# Designing a helical minibinder against HPr

The target is the phosphocarrier protein HPr from the Terrabacteria group, a member of the family that relays phosphoryl groups during bacterial sugar uptake.

Target sequence: MARGLQTTRGEIPDPDNRRGVEATAERRLTITNKVGLHARPAALFVQTAARFKDTRVEVVKDGLVRDAKSILGVLTLGVSQGTMITVRAEGPQADAAVAALTDLVSRDFDE

Starting binder, 73 residues: SEEERRKFLESLLSIFKKGRKEAREELAYLKDLYNKGGNLSGEAKEGIIKLYKQLEDIDKQFTEQIERSEKQL

Predicted structure:
Amino acid sequence: MARGLQTTRGEIPDPDNRRGVEATAERRLTITNKVGLHARPAALFVQTAARFKDTRVEVVKDGLVRDAKSILGVLTLGVSQGTMITVRAEGPQADAAVAALTDLVSRDFDE
Amino acid sequence: SEEERRKFLESLLSIFKKGRKEAREELAYLKDLYNKGGNLSGEAKEGIIKLYKQLEDIDKQFTEQIERSEKQL
């Protein structure tokens, strides 16, 4: 394995490309709560995403990309029960943001 | 705590109010576009109507949540 060689230098990322926004994360989620991403669930989703101020957070449905920190953006996606979305993030808190939104969805928005 | 509850409600209210303002701006734009777009195709007109109806529903959701949140404050 190239990484087992300890010399996979050609795959080492350019250090300058990692300043401040290199971390990325994403997760595909199925929305299972009855109303989907509407009303209070949508606000909780947006509120959770907004906690991660230094990190870009997006929600994707069928190739449409929306800012997860925008309530109008989230609502216009039309995410209902059974819809599959992708949550993705880029920034210093990318993993934490995706994990928090995954947890919120897994709890059916505390419903 | 009461402080945490108030901060939560104020955050929700802020989110909903900003969203409603944006939705109402889009509704006004679409209404103006539809009324002034005499050369719009039937498909374009249908697209405008679909988006307008979606935003009206979203405006109703915002209004309900704003009223609920204000009542709880």

The site comprises the target's helical residues Ala39, Arg40, Ala43, Leu44, Gln47, Ile71, Leu72, Leu75 and Thr76, with His38 and Gly78 in loops. Two binder helices lie against it. Each step mutates the best design so far, called the template. All structures and outcomes are computed predictions, with no measured affinities behind them.

## The edge at target His38, Ala39 and Arg40

Step 1 mutates Gln65 to Glu on binder helix 2, where the glutamine rests against target Ala39. The variant ranks far better and becomes the template. Glu65 only grazes target Ala39 and Arg40, while binder Phe16, Gln54 and Gln61 gain packing against target Arg40, Thr76 and His38, respectively. Attraction between the carboxylate and Arg40 is a plausible cause, although no salt bridge is seen.

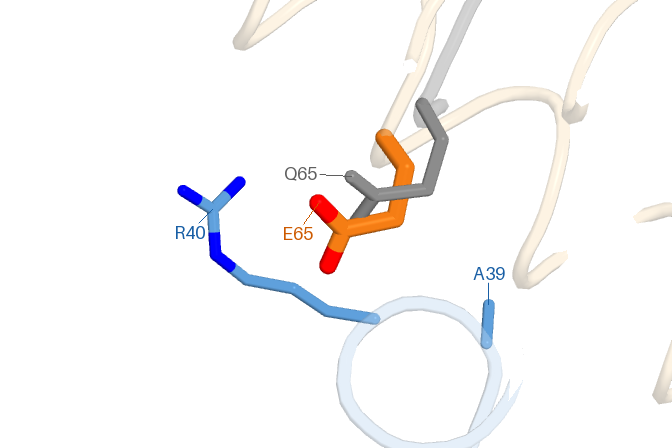
Gln65 to Glu beside target Ala39 and Arg40, with the old side chain gray, the new one orange and target residues blue. In every panel, a dashed line is a polar contact in that particular model; the text follows the consensus of the predictions, so the two can differ.

Step 2 changes that lightly contacting residue again, Glu65 to Lys. It underperforms heavily in silico, so Glu65 stays. The model cannot place this binder reliably, but repulsion from target Arg40 would fit the order of preference: acidic, neutral, then basic.

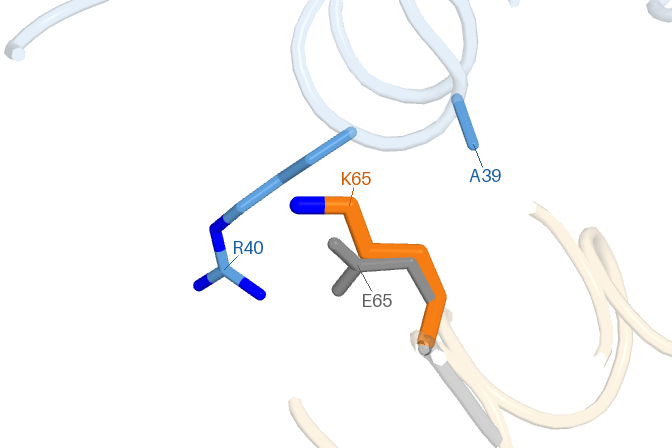
Glu65 to Lys, laid onto the earlier design's pose, with target Ala39 and Arg40.

Step 3 combines Ile15 to Ala with Gln61 to Asn. Ile15, on helix 1, contacts target Ala43, Gln47 and Ile71; Gln61 lies against target His38 and hydrogen-bonds to the Ala39 backbone. The pair ranks far worse and is dropped. Ala15 scarcely reaches the target, and Asn61 bonds to His38 instead. Both side chains may be too short, though their effects cannot be separated.

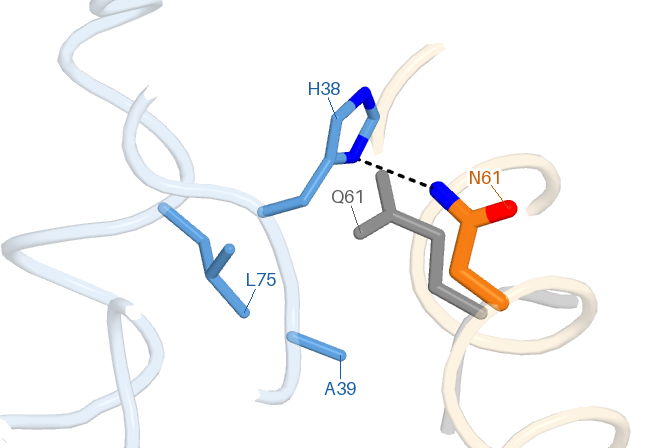
Gln61 to Asn, with target His38, Ala39 and Leu75.

## Helix 1 along target Ala43 and Gln47

Step 4 mutates Ser11 to Leu, replacing a hydrogen-bond partner of target Gln47. The mutation is predicted to be harmless but no help, and the template keeps serine. Leucine packs against Gln47, perhaps compensating for the lost bond.

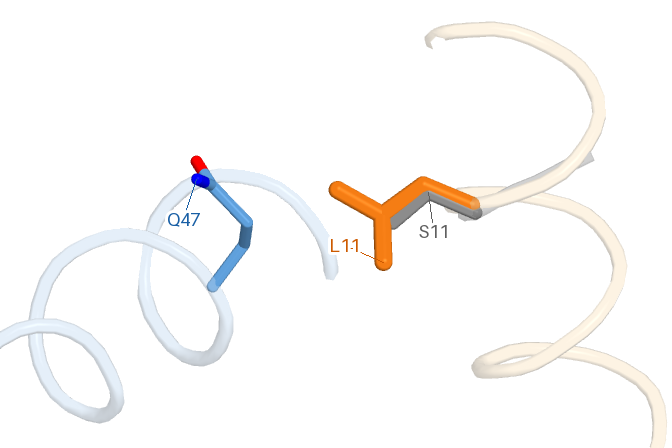
Ser11 to Leu, with target Gln47.

In step 5, Leu12 to Ala alters a residue that only brushes target Arg40, Ala43 and Leu44. Predicted affinity is much lower, and leucine stays. Ala12 just reaches target Gln47. Some contacts form elsewhere, but binder Ile15 loses target Ala43 and binder Phe16 loses target Arg40, suggesting that Leu12 positions its neighbours.

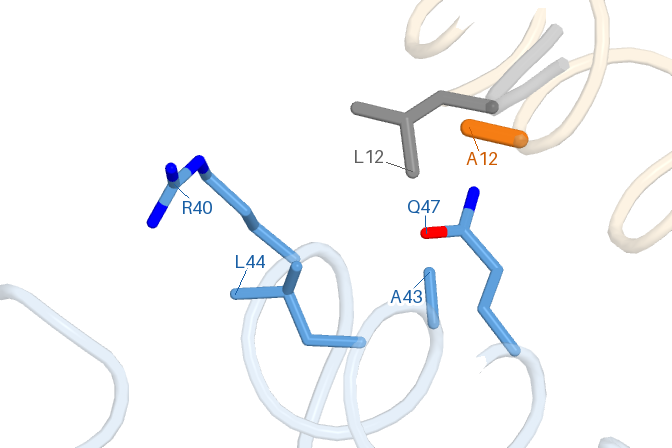
Leu12 to Ala, with target Arg40, Ala43, Leu44 and Gln47.

Step 6 pairs Phe16 to Tyr with Ser69 to Thr. Phe16 covers target Ala39, Arg40 and Ala43, whereas Ser69 has no lasting target contact. The variant outperforms the template in silico, and both mutations are carried forward. Tyr16 keeps the same partners and Thr69 stays off the target, while binder Phe8 gains target Gln47 and binder Leu12 gains target Ala43. Helix 1 may sit more snugly, but neither mutation can be credited alone.

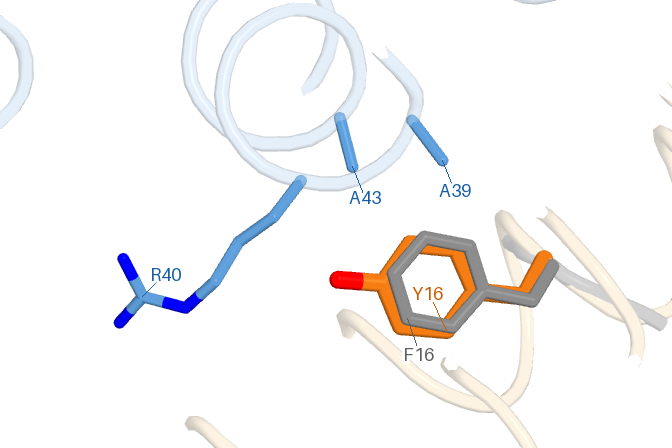
Phe16 to Tyr, with target Ala39, Arg40 and Ala43.

## The central patch, from target Ala39 to Thr76

Step 7 introduces Tyr16 to Asp and Gln54 to Thr. Tyr16 spans target Ala39, Arg40 and Ala43, and Gln54 both touches target Thr76 and hydrogen-bonds to its backbone. By the model, the variant is far less likely to bind, and it is discarded. Asp16 skims target Ala43 and Ile71, and Thr54 loses steady contact. Binder Glu65 gains a salt bridge to target Arg40, apparently too little to offset these losses.

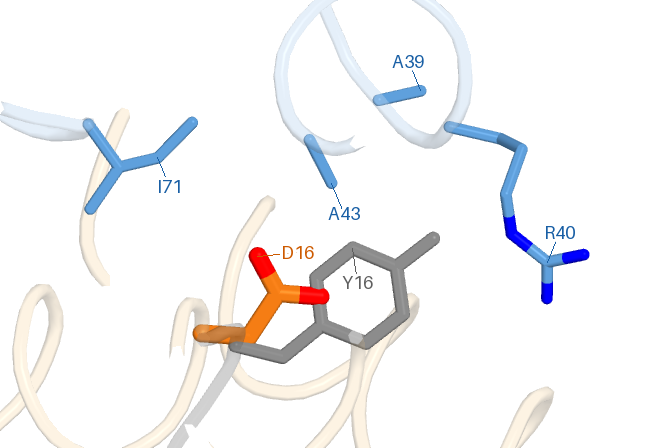
Tyr16 to Asp, with target Ala39, Arg40, Ala43 and Ile71.

Step 8 mutates Phe62 to Tyr, where the ring meets target Ala39, Ile71 and Leu75. It ranks worse and is not kept. Tyr62 retains those contacts and hydrogen-bonds to the Ala39 backbone, but binder Gln61 loses its own bond there and its contact with target His38. Binder Tyr16 also leaves Ala39. The added hydroxyl seems to displace a better arrangement.

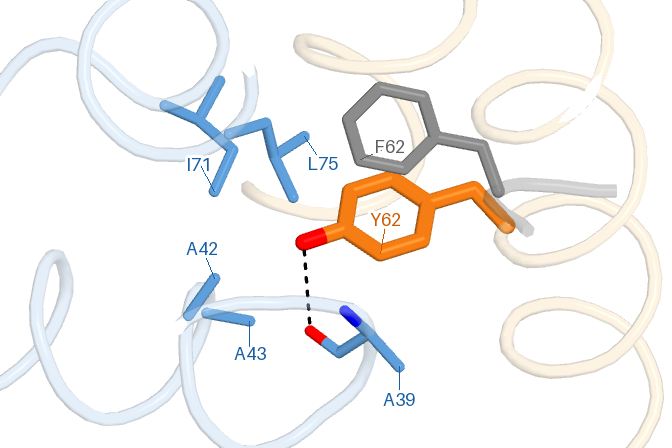
Phe62 to Tyr, with target Ala39, Ala42, Ala43, Ile71 and Leu75.

Step 9 joins Ile15 to Met with Ile58 to His. The first isoleucine touches target Ala43, Gln47 and Ile71, the second target Leu72 and Leu75. Together the mutations are predicted to be very harmful, and neither is retained. Met15 adds target Val46, while His58 trades Leu72 for Thr76, against which binder Gln54 stops packing. A polar ring may suit the leucine patch poorly, though the flexible methionine could also contribute.

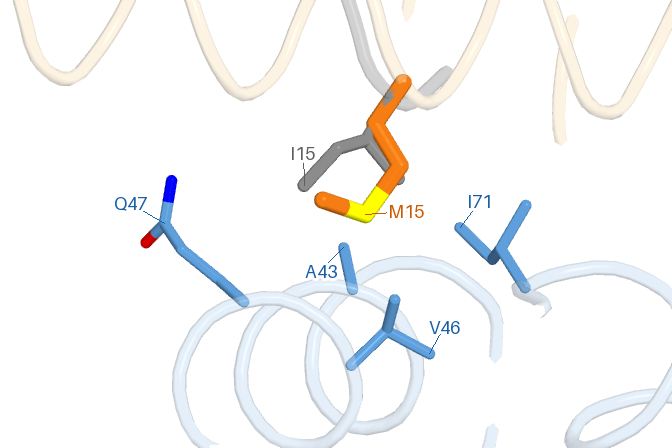
Ile15 to Met, with target Ala43, Val46, Gln47 and Ile71.

## The flanks at target Gln47 and Thr76

Step 10, Phe8 to Asn, replaces a ring lying on target Leu44 and Gln47. The ranking is essentially unchanged, and Phe8 remains. Asn8 makes only faint contact with Gln47, but binder Leu12 takes up Leu44, which may cover the loss.

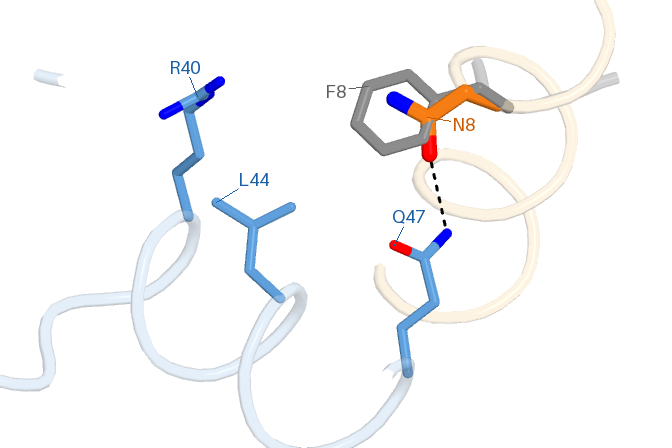
Phe8 to Asn, with target Arg40, Leu44 and Gln47.

Step 11 makes Ser11 to Thr and Gln54 to Tyr, at residues that hydrogen-bond to target Gln47 and the Thr76 backbone, respectively. Predicted affinity is lower, so the template stands. Thr11 touches Gln47 without the bond, and Tyr54 rests on Thr76 while bonding to the target's Leu75 backbone. Either change in hydrogen bonding could be responsible.

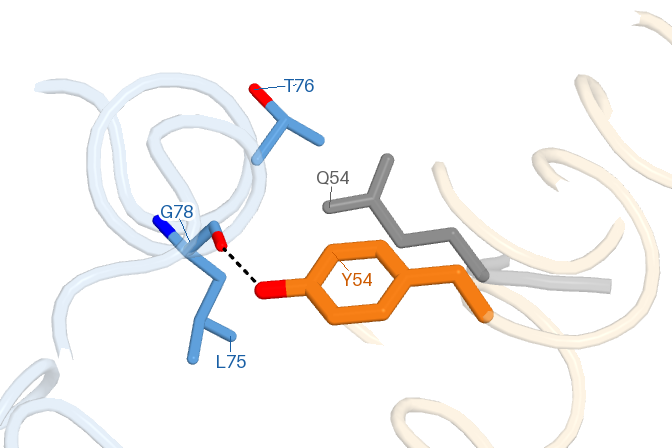
Gln54 to Tyr, with target Leu75, Thr76 and Gly78.

Step 12 changes the same partner of target Gln47 on its own, Ser11 to Tyr. The variant ranks far worse and is set aside. Tyr11 lies against Gln47, while binder Ile15 loses that residue and binder Leu12 loses target Ala43. Since leucine is tolerated here, crowding by the ring is a likelier cause than the missing hydrogen bond.

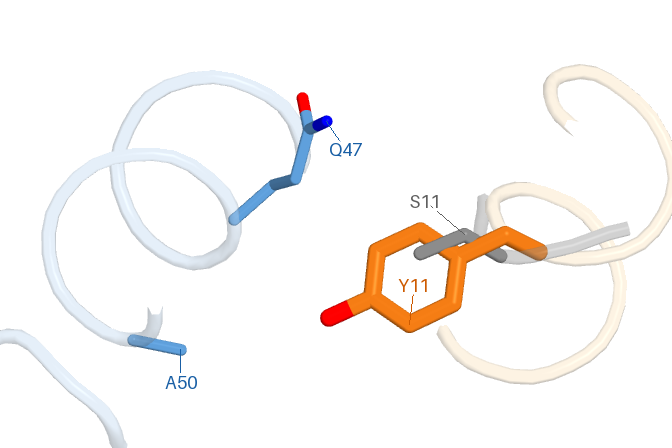
Ser11 to Tyr, with target Gln47 and Ala50.

## The face from target His38 to Gln47

Step 13 couples Tyr16 to His with Lys71 to Glu. Tyr16 sits over target Ala39, Arg40 and Ala43; binder Lys71 makes no persistent target contact. The pair underperforms greatly in silico and is dropped. His16 holds only Ala43, and binder Phe62 loses target Ala39. The smaller ring probably covers too little, although the charge reversal may also matter.

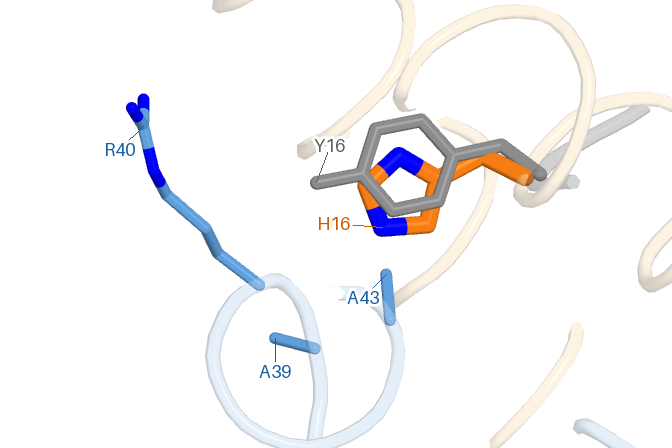
Tyr16 to His, with target Ala39, Arg40 and Ala43.

Step 14 mutates Leu12 to Phe and Leu55 to Glu, residues that touch target Ala43 and Leu72, respectively. Binding is much less likely by the model, and both leucines stay. No dependable pose emerges, so excess bulk at position 12 and a charge against Leu72 remain conjectures.

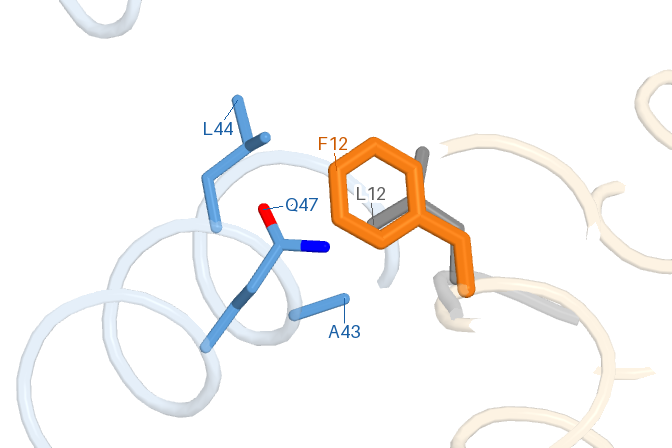
Leu12 to Phe, laid onto the earlier design's pose, with target Ala43, Leu44 and Gln47.

In step 15, Gln61 to Asp alters the partner of target His38 and the Ala39 backbone. The mutation is predicted to be harmful and is not adopted. Asp61 hardly meets either residue, probably because it is shorter and lacks glutamine's hydrogen-bond donor.

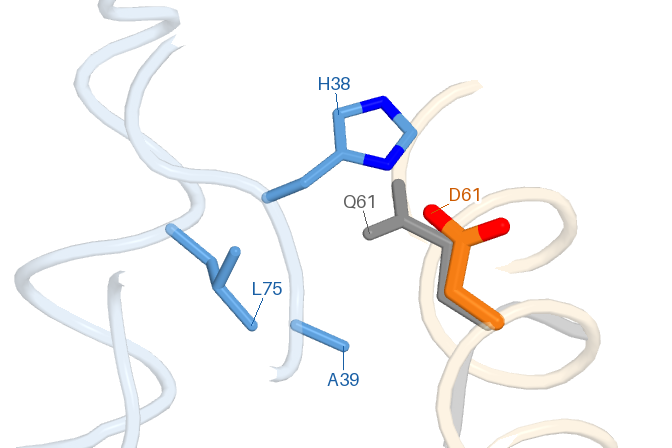
Gln61 to Asp, with target His38, Ala39 and Leu75.

Step 16 mutates Phe8 to Ile, again at the contact with target Leu44 and Gln47. It ranks worse, leaving the template unchanged. Ile8 grazes Gln47 and binder Leu12 picks up Leu44, just as with asparagine, so the contacts do not explain the different outcomes.

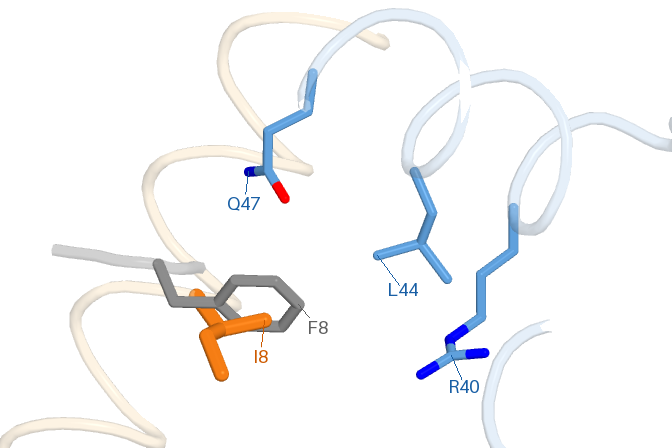
Phe8 to Ile, with target Arg40, Leu44 and Gln47.

## Helix 1 around binder positions 23 and 26

Step 17, Glu26 to Leu, changes a residue without a stable target partner. Predicted affinity is higher, and the variant becomes the template. Leu26 has no such partner either, so contacts offer no explanation. Leucine might stabilise the binder's own fold or remove an unfavourable charge.

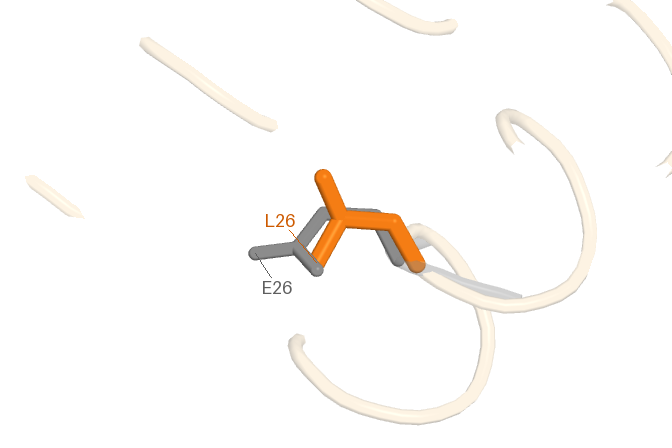
Glu26 to Leu, with no target residue close enough to be drawn.

Step 18 mutates Ala23 to Arg, where the methyl group meets target Leu72. The variant ranks far worse, and alanine is kept. The model finds no reliable placement; a long, charged side chain plausibly cannot fit this nonpolar contact.

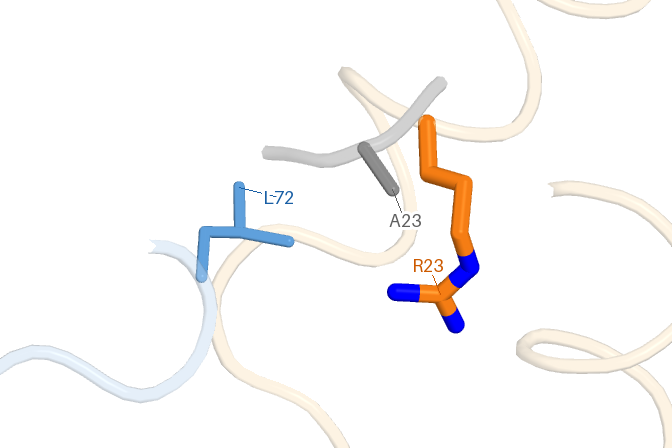
Ala23 to Arg, with target Leu72.

## The whole interface

The best design is the template from step 17, carrying Phe16 to Tyr, Glu26 to Leu, Gln65 to Glu and Ser69 to Thr. It ranks far better than the start, and its interface is predicted with confidence.

Final sequence: SEEERRKFLESLLSIYKKGRKEARELLAYLKDLYNKGGNLSGEAKEGIIKLYKQLEDIDKQFTEEIERTEKQL

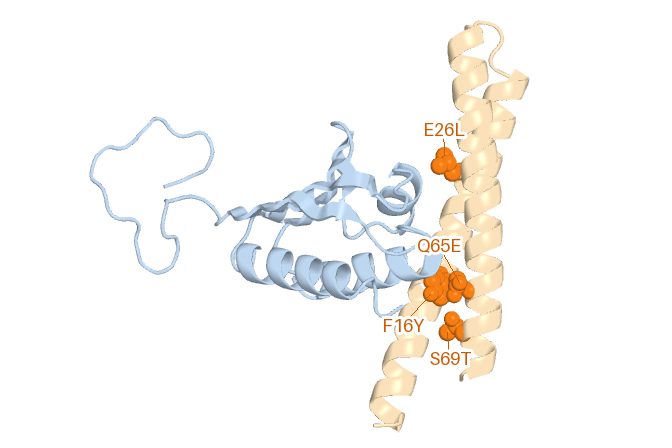
The final complex, with the target pale blue, the binder pale orange and side chains that differ from the start as orange spheres.

The predictions favour a closely fitted, largely nonpolar centre. Binder Leu12, Ile15 and a large aromatic ring at position 16 cover the area around target Ala43, while binder Ala23, Ile58 and Phe62 meet the patch formed by target Ile71, Leu72 and Leu75. At the borders, glutamines at binder positions 54 and 61 reach the target backbone at Thr76 and Ala39. Support for positions 15, 16, 54 and 58 comes only from paired mutations. An acid is favoured at binder position 65, near target Arg40, and leucine is preferred to glutamate at position 26, outside the interface.

Binder positions 8 and 11 allow selective change, accepting asparagine and leucine, respectively, but not isoleucine at 8 or tyrosine at 11. The predictions also argue against lysine at 65, arginine at 23, shortening Leu12 or Gln61, and adding a hydroxyl to Phe62, where a new hydrogen bond comes at the expense of an existing one.